Recognition of a PilZ domain-containing protein by an antibody Fv

The starting design was an antibody Fv set against a PilZ domain-containing protein from Succinivibrionaceae. All structures and binding effects described here were computed, and none was measured.

Target sequence: MSGNKERRTFIRVELPIECRVILKGSVYDAKCLDLSATGMSLLLKNGSLAVGDSIQVISDDADDMPHIDAQAKVVRVIDPRSCKYGIKFEE

Starting design: VH: EVQLVESGGGLVQPGGSLRLSCAASGFTFSRYQMTWVRQAPGKGLEWIGYINSIGSITYYASWAKSRSTISRDTSKNTVYLQMGSLRAEDMAVYYCARGNYGFFTYMAAWGQGTTVTVSS VL: AIRMTQSPSSFSASTGDRVTITCQASESTYYPPSWYQQKPGKAPKLLIYYTDELGSGVPSRFSGSGSGTDFTLTISSLQPEDFATYYCAQGYRSRNPYLVFGGGTKVEIK

Modelled complex:
Amino acid sequence: MSGNKERRTFIRVELPIECRVILKGSVYDAKCLDLSATGMSLLLKNGSLAVGDSIQVISDDADDMPHIDAQAKVVRVIDPRSCKYGIKFEE
Amino acid sequence: EVQLVESGGGLVQPGGSLRLSCAASGFTFSRYQMTWVRQAPGKGLEWIGYINSIGSITYYASWAKSRSTISRDTSKNTVYLQMGSLRAEDMAVYYCARGNYGFFTYMAAWGQGTTVTVSS
Amino acid sequence: AIRMTQSPSSFSASTGDRVTITCQASESTYYPPSWYQQKPGKAPKLLIYYTDELGSGVPSRFSGSGSGTDFTLTISSLQPEDFATYYCAQGYRSRNPYLVFGGGTKVEIK
């Protein structure tokens, strides 16, 4: 089911996007490093995340970017040293 | 159950203003984007504007931008639409709707609407 | 600005008919469309999101399809409760995400 949805046309966007990550009421600064219909990779500027964390990601308003305001789950730690994570949007 | 209840409609004069409220219940209000849509008598649906879940970003249709303000109050689980410089073409049923999260927007829950009548 | 052209604007149909409603965007937006049903005096109800995903509680006789600028809502066998007005909606790429509705299609009983 999800494979066909991932083949939908995706908008070309300029990255990174400044954003905030909200986890259990705490706010962390982050950058969106890539973006798809189903998720993104994030670079967290402070704090840390763990696989399974439920987060909200809210982007800053940017001229050429769609606004992100999404519930998501951390599905992967890409690089713990640089605090890079993969997340999946929840529906 | 998810409920959205608009209020604040009624009769207004041309050049006047409206302030509509949409009270939300049955879901965690602070997690959801909200949208205002209107429908003139016998006409189609017209998107007015959007507010994100935390109220930090608003977007408006180009015709609405100069005279409309969308805001929200999490302590009251309420989203507002304020619109000035009203005209006959603003006569409509005004709906609030809960947006989806993510950057693809659709509206899964709608209020029953509140009617604004503009005397001409 | 993007426009959504929905056709037909109205038509008459009988229970059991296959109904097809089309929606054409004036430019490709890369955002998936959604479809709404509205009965007289009632608020719209979500039918289809992400082009072809059924909303909660929506019967399987409803289906969506399309890509690029051309999208279709199909009702495989029209039921009495399906006489209503149908709207497509689509966001489009700009500085800000926002929605544009089609003009609507009224499905009337013959």

Heavy- and light-chain residues carry the prefixes H: and L: and are numbered sequentially along each chain; unprefixed residues belong to the target. The heavy chain lay along His67 to Gln71, with H:Tyr59 reaching Asp61, H:Tyr101 beside Glu90 and Glu91, and H:Phe103 against Leu35 and Pro66. The light chain covered Ile11 and formed salt bridges to Lys5, Arg8 and Asp63. Each round mutated the parent sequence, the best design up to that point.

Round 1. H:Y32R+H:Y101F was predicted to enhance binding and became the parent sequence. H:Tyr32 had made no steady contact, whereas the arginine lay against Gln71 and hydrogen-bonded to the Glu91 backbone. H:Phe101 gave up the tyrosine's contacts with Ala70, Glu90 and Glu91 and only grazed His67. The arginine's reach may have helped, but the mutations were not tested separately.

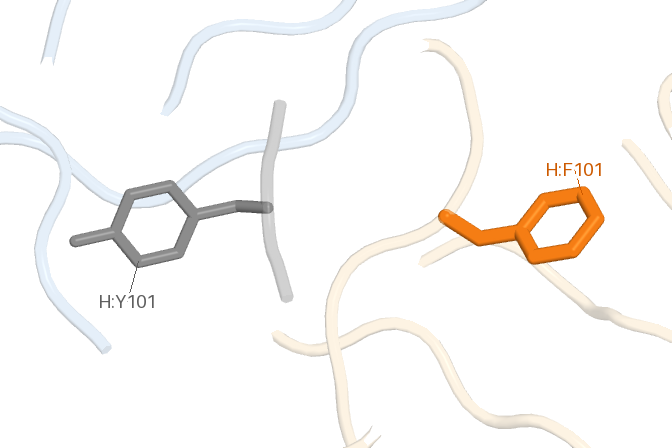
H:Y101F, with the old binder laid onto the new pose and no target residue near enough to draw; close-ups show old side chains in gray, new ones in orange and the target in blue. Only one of the repeated predictions is pictured each time, with dashes for its possible hydrogen bonds; a bond that most other predictions lack is treated as absent in the text.

Round 2. H:N52R+H:N100K+L:Y31F left the Fv a far stronger predicted binder and was carried forward. All three old side chains had only skimmed the target. In a shifted pose, H:Arg52 formed a salt bridge with Asp69, hydrogen-bonded to Ser59 and the Ile68 backbone, and rested on His67. H:Lys100 paired with Glu91, and L:Phe31 settled against Leu35 and Pro66. Positive charges meeting carboxylates and a nonpolar ring meeting nonpolar residues plausibly shared the credit.

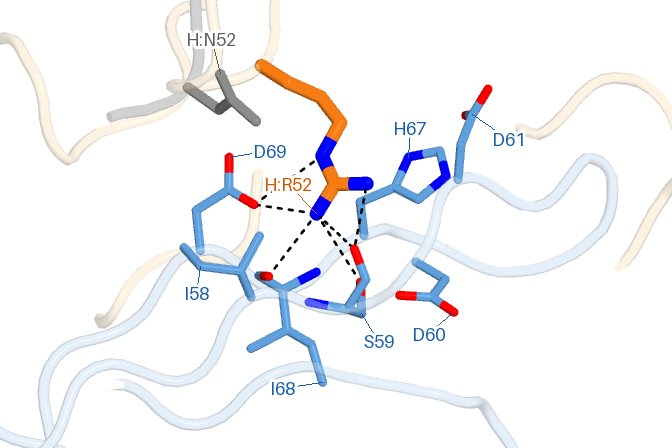
H:N52R with target residues including Ser59, His67, Ile68 and Asp69.

Round 3. Applied to the parent sequence, H:R52I+L:R93G disfavored binding in the prediction and was dropped. Isoleucine still touched His67 but could supply neither the salt bridge nor the hydrogen bonds of H:Arg52. Glycine also removed most of the contact between L:Arg93 and Met65, so either loss could have mattered.

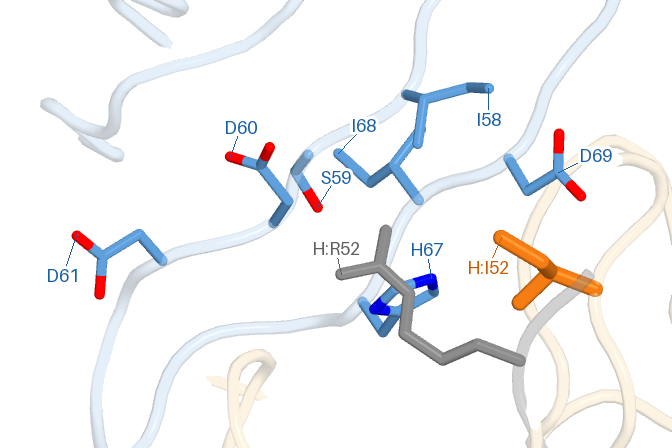
H:R52I with target residues including Ser59, His67, Ile68 and Asp69.

Round 4. With H:Y59G+L:R95T installed, the Fv proved far inferior in the model, and the parent sequence stood. H:Tyr59 had hydrogen-bonded to Asp61 and His67 and leaned on the latter; glycine made no steady contact, and the salt bridge from H:Arg52 to Asp69 also vanished. L:Arg95 had merely brushed Asp64, making the missing ring the likelier cause.

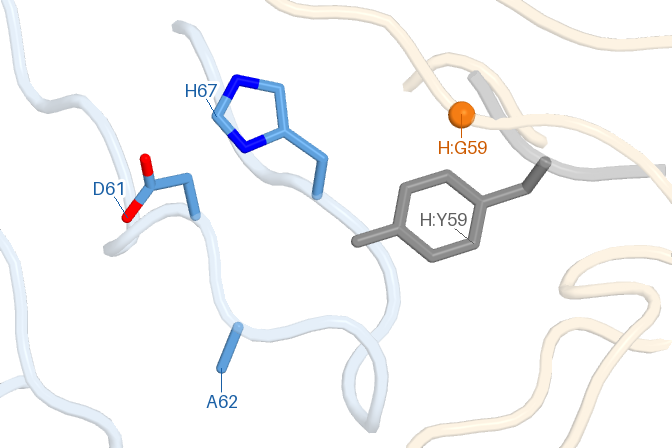
H:Y59G with target Asp61, Ala62 and His67.

Round 5. With H:Y50F+H:G102F introduced, predicted affinity fell, and neither mutation was kept. Removing the H:Tyr50 hydroxyl cost a hydrogen bond to His67, and the ring instead met Met65. H:Phe102 reached Leu35, Ile68, Ala70 and Phe89, but the glycine's backbone hydrogen bond with Asp69 was gone. The added nonpolar contact apparently did not repay the lost polar bonds.

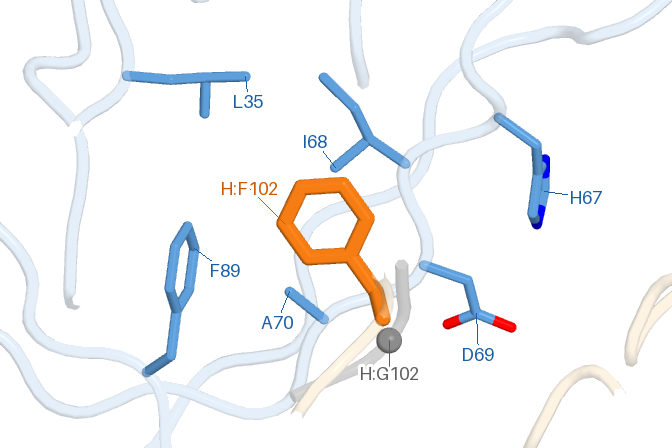
H:G102F with target residues including Leu35, Ile68, Asp69 and Phe89.

Round 6. H:R31S+H:R32Y was predicted to reduce binding and was discarded. Serine preserved the hydrogen bond from H:Arg31 to Gln71 but did not reach Gln56. H:Arg32 by now only grazed Glu91, as did the tyrosine replacing it. These small contact changes explained little; removing two positive charges near an acidic surface may have mattered more.

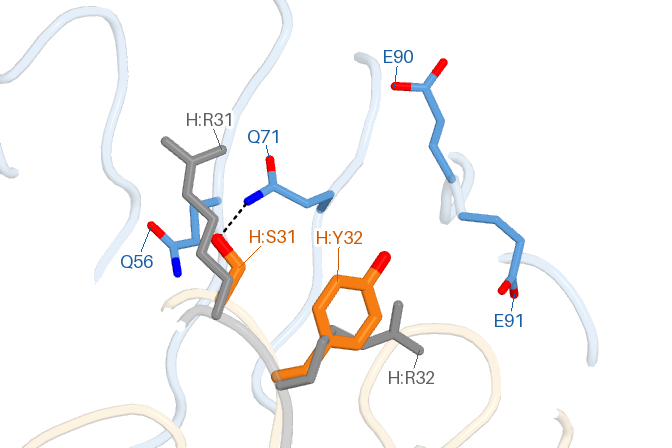
H:R31S+H:R32Y with target Gln56, Gln71, Glu90 and Glu91.

Round 7. H:R52N+L:R93G+L:S94K left the Fv a weaker predicted binder and was not retained. The shorter, neutral H:Asn52 made only glancing contact with Ile58 and Asp69, forfeiting the arginine's polar network. L:Gly93 again lost Met65, while L:Lys94, like the serine, scarcely reached Asp64. The result resembled round 3, which had removed the same two arginines.

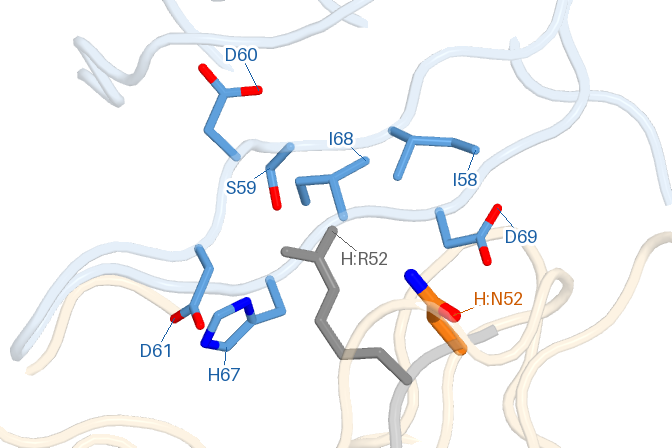
H:R52N with target residues including Ile58, Ser59, His67 and Asp69.

Round 8. Applied to the parent sequence, H:Y50H+H:G102L strongly disfavored predicted binding and was set aside. Histidine retained the tyrosine's hydrogen bond to His67. H:Leu102 met Ile68, Ala70 and Phe89 but, like phenylalanine earlier, lost the backbone bond to Asp69. A bulky side chain may have prevented close approach of the two backbones, although H:Tyr50 had changed in both rounds.

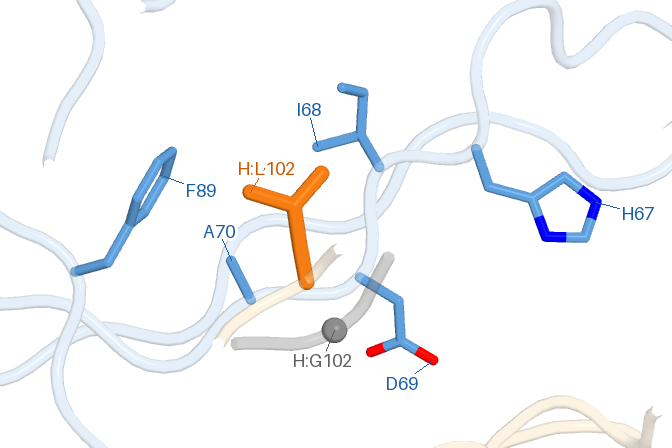
H:G102L with target residues including Ile68, Asp69, Ala70 and Phe89.

Round 9. With H:S53I+H:Y59W installed, the modelled Fv proved roughly equivalent, so the parent sequence remained. H:Ile53 exchanged the serine's side-chain hydrogen bond to Asp69 for contact with Ile58, while keeping the backbone bond. Tryptophan lost the tyrosine's hydrogen bond to His67 but still bonded to Asp61 and covered His67, extending to Ala62 and Asp63. Another polar aromatic ring seemed able to fill this role.

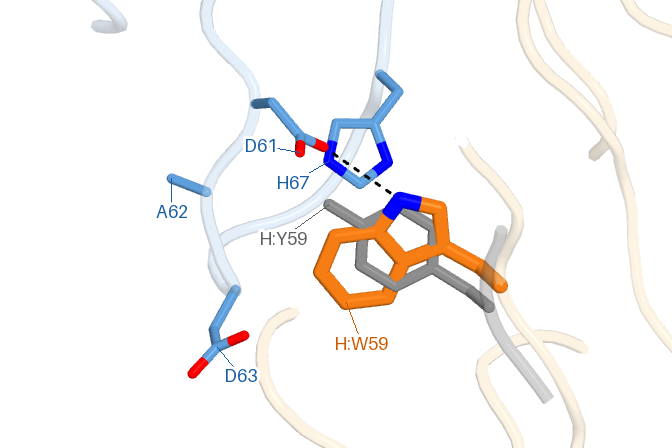
H:Y59W with target Asp61, Ala62, Asp63 and His67.

Round 10. With H:R52I+L:E53I introduced, computed affinity fell, and the pair was dropped. The Fv changed position, leaving H:Ile52 against Pro66 with none of the arginine's polar bonds. L:Ile53 lost the glutamate's salt bridge to Arg8 and only brushed Ala37. Each mutation had removed a complementary charge, and their costs could not be separated.

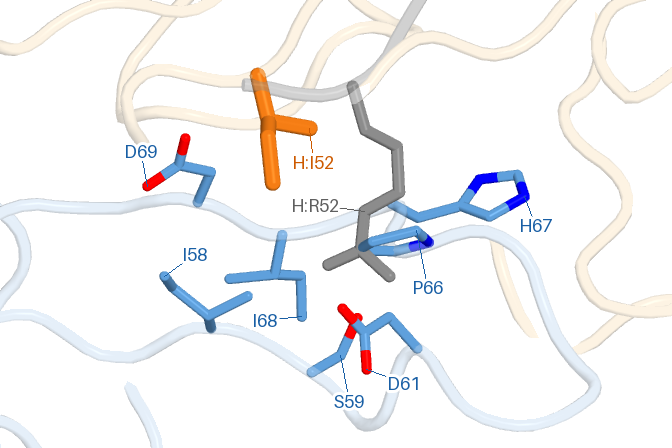
H:R52I with target residues including Ser59, Pro66, His67 and Asp69.

Round 11. H:S53I+H:Y59H+L:R95F was predicted to do little to binding and was not adopted. H:Ile53 again kept the backbone bond to Asp69. H:His59, like tyrosine and tryptophan, hydrogen-bonded to Asp61 and lay against His67, suggesting that these were the useful interactions. L:Phe95 made no steady contact, but the arginine had offered little to lose.

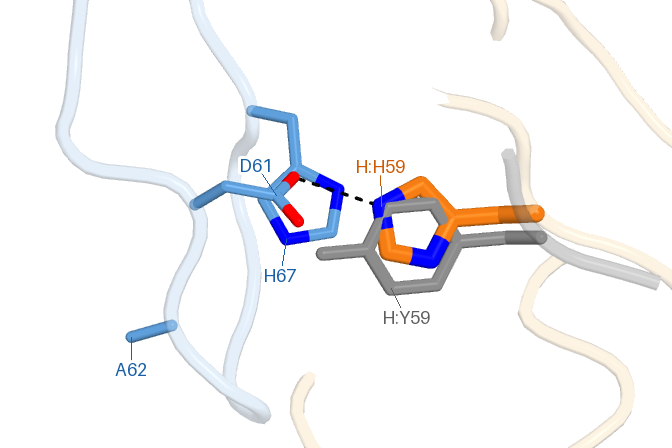
H:Y59H with target Asp61, Ala62 and His67.

Round 12. H:F101M+L:S94T+L:R95T left the Fv about as good a predicted binder, and the parent sequence was unchanged. H:Phe101 by then rested against Phe89, Glu90 and Glu91; methionine, also large and nonpolar, covered Thr38, Phe89 and Glu91. The light-chain positions remained marginal near Asp64. Tolerance of L:R95T here pointed further to H:Y59G as the damaging mutation in round 4.

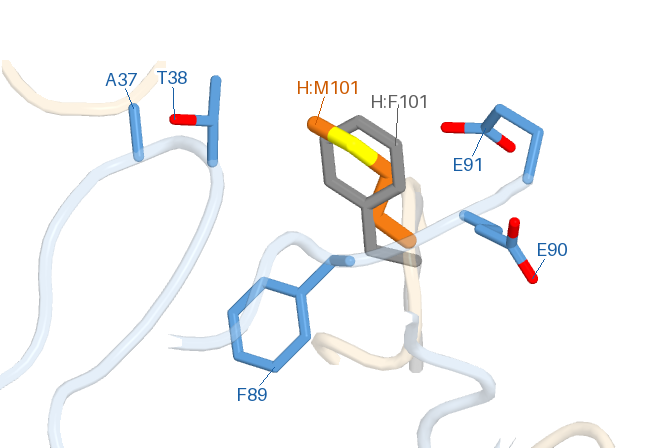
H:F101M with target residues including Thr38, Phe89, Glu90 and Glu91.

Round 13. Applied to the parent sequence, H:R52K+L:Y49A+L:R95T strongly disfavored binding in the model and was discarded. The pose moved: H:Lys52 lost the arginine's contacts and merely grazed Glu91, while L:Thr95 came to lie along His67 to Ala70. The framework mutation L:Y49A removed a faint contact with Ala37. Lysine may have lacked the hydrogen-bonding breadth of a guanidinium group, though the framework change could also have unsettled the Fv.

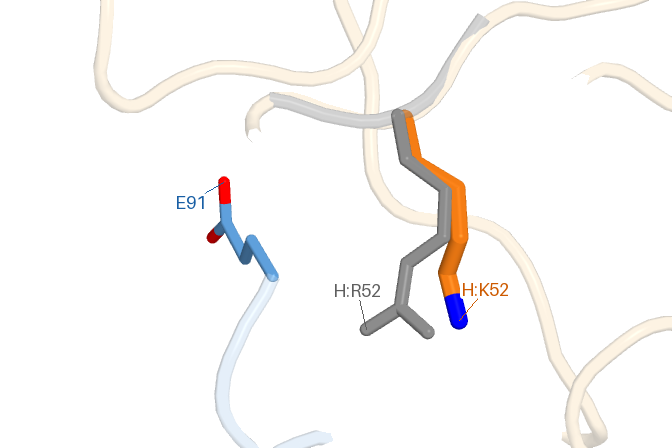
H:R52K with target Glu91, the old binder laid onto the new pose.

Round 14. With L:T51Q+L:Y98W installed, the Fv proved a superior predicted binder and became the parent sequence. L:Gln51 touched Ile11 as threonine had, and neither aromatic residue at L:98 made steady contact. Elsewhere, hydrogen bonds appeared from H:Gln33 to Asp69, from H:Arg52 to the Asp60 backbone and from L:Asp52 to the Thr9 backbone. The mutated residues' own contacts did not explain the gain, which may have been indirect.

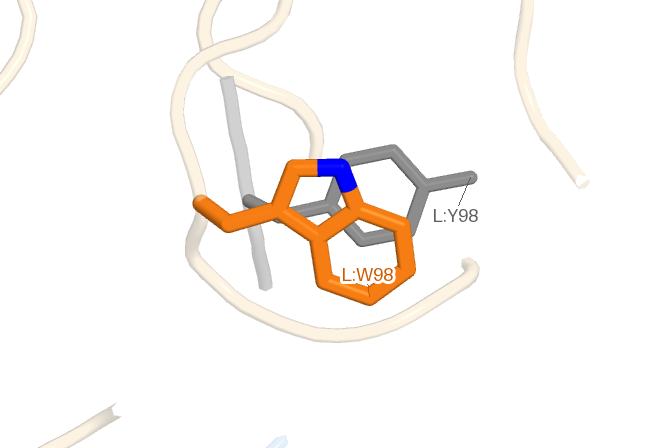
L:Y98W, with no target residue near enough to draw.

Round 15. With H:Q33R+L:S94K introduced, predicted affinity fell sharply, and the parent sequence was kept. H:Arg33 preserved the glutamine's hydrogen bond to the His67 backbone and replaced its bond to Asp69 with a salt bridge. L:Lys94 gained contact with Asp64, but H:Arg52 lost the Asp60 backbone. The seemingly favorable new contacts did not account for so large a decline.

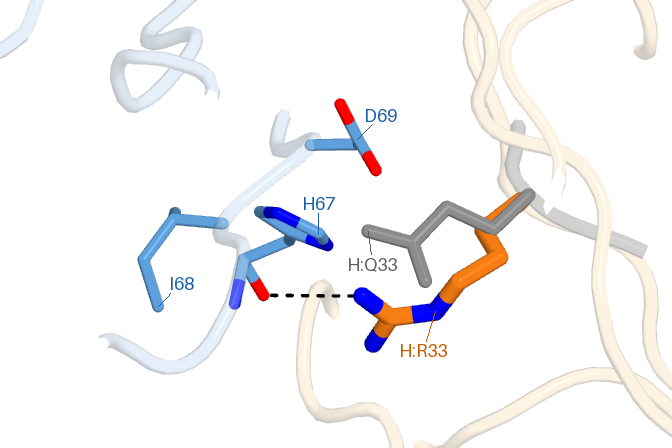
H:Q33R with target His67, Ile68 and Asp69.

Round 16. H:Q33R+L:Y30R was predicted to reduce binding greatly and was dropped. L:Arg30 exchanged the tyrosine's slight contact with Val13 for a hydrogen bond to the Glu14 backbone. H:Arg33 again paired with Asp69, while H:Ser53 lost its hydrogen bonds to that residue and H:Arg52 again lost the Asp60 backbone. The mutation shared with round 15 was the likely cause, perhaps because another arginine crowded the network around Asp69.

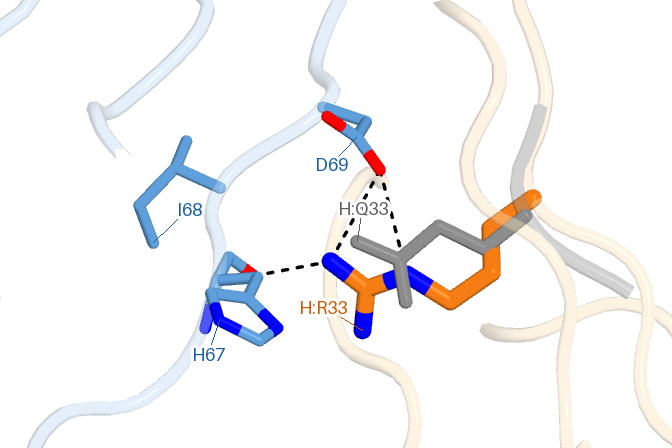
H:Q33R from this round, with target His67, Ile68 and Asp69.

The best design was that of round 14, carrying H:Y32R+H:N52R+H:N100K+H:Y101F+L:Y31F+L:T51Q+L:Y98W. It was predicted to bind far better than the starting design, with a confidently modelled interface.

Final design: VH: EVQLVESGGGLVQPGGSLRLSCAASGFTFSRRQMTWVRQAPGKGLEWIGYIRSIGSITYYASWAKSRSTISRDTSKNTVYLQMGSLRAEDMAVYYCARGKFGFFTYMAAWGQGTTVTVSS VL: AIRMTQSPSSFSASTGDRVTITCQASESTYFPPSWYQQKPGKAPKLLIYYQDELGSGVPSRFSGSGSGTDFTLTISSLQPEDFATYYCAQGYRSRNPWLVFGGGTKVEIK

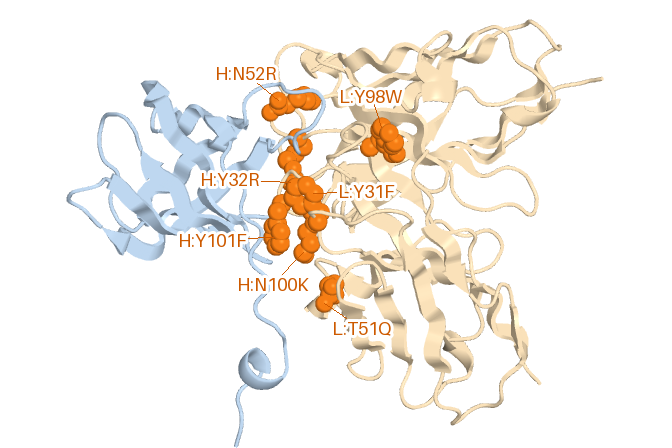
The whole final complex, with the target in pale blue, the binder in pale orange and side chains that differ from the start as orange spheres.

The predictions favored an interface centered on His67 to Asp69. It called for arginine at H:52 to join Ser59, Ile68 and Asp69, glutamine at H:33, tyrosine beside His67 at H:50, and glycine at H:102 for backbone pairing. At H:59, a hydrogen-bonding aromatic ring served to span Asp61 and His67. Around this center, the favored designs placed lysine at H:100 against Glu91, arginines at H:31 and H:32, and glutamate at L:53 against Arg8. Large nonpolar residues at H:101, H:103 and L:31 covered Phe89, Leu35 and Pro66, while H:53 and L:95 tolerated substitution.

Although the mutations were always tested in combination, the predictions argued against replacing H:Arg52, even with lysine, removing the ring at H:59, adding bulk at H:102 or introducing arginine at H:33. Extra salt bridges and nonpolar contacts were disfavored where they came with disruption of the existing hydrogen-bond network.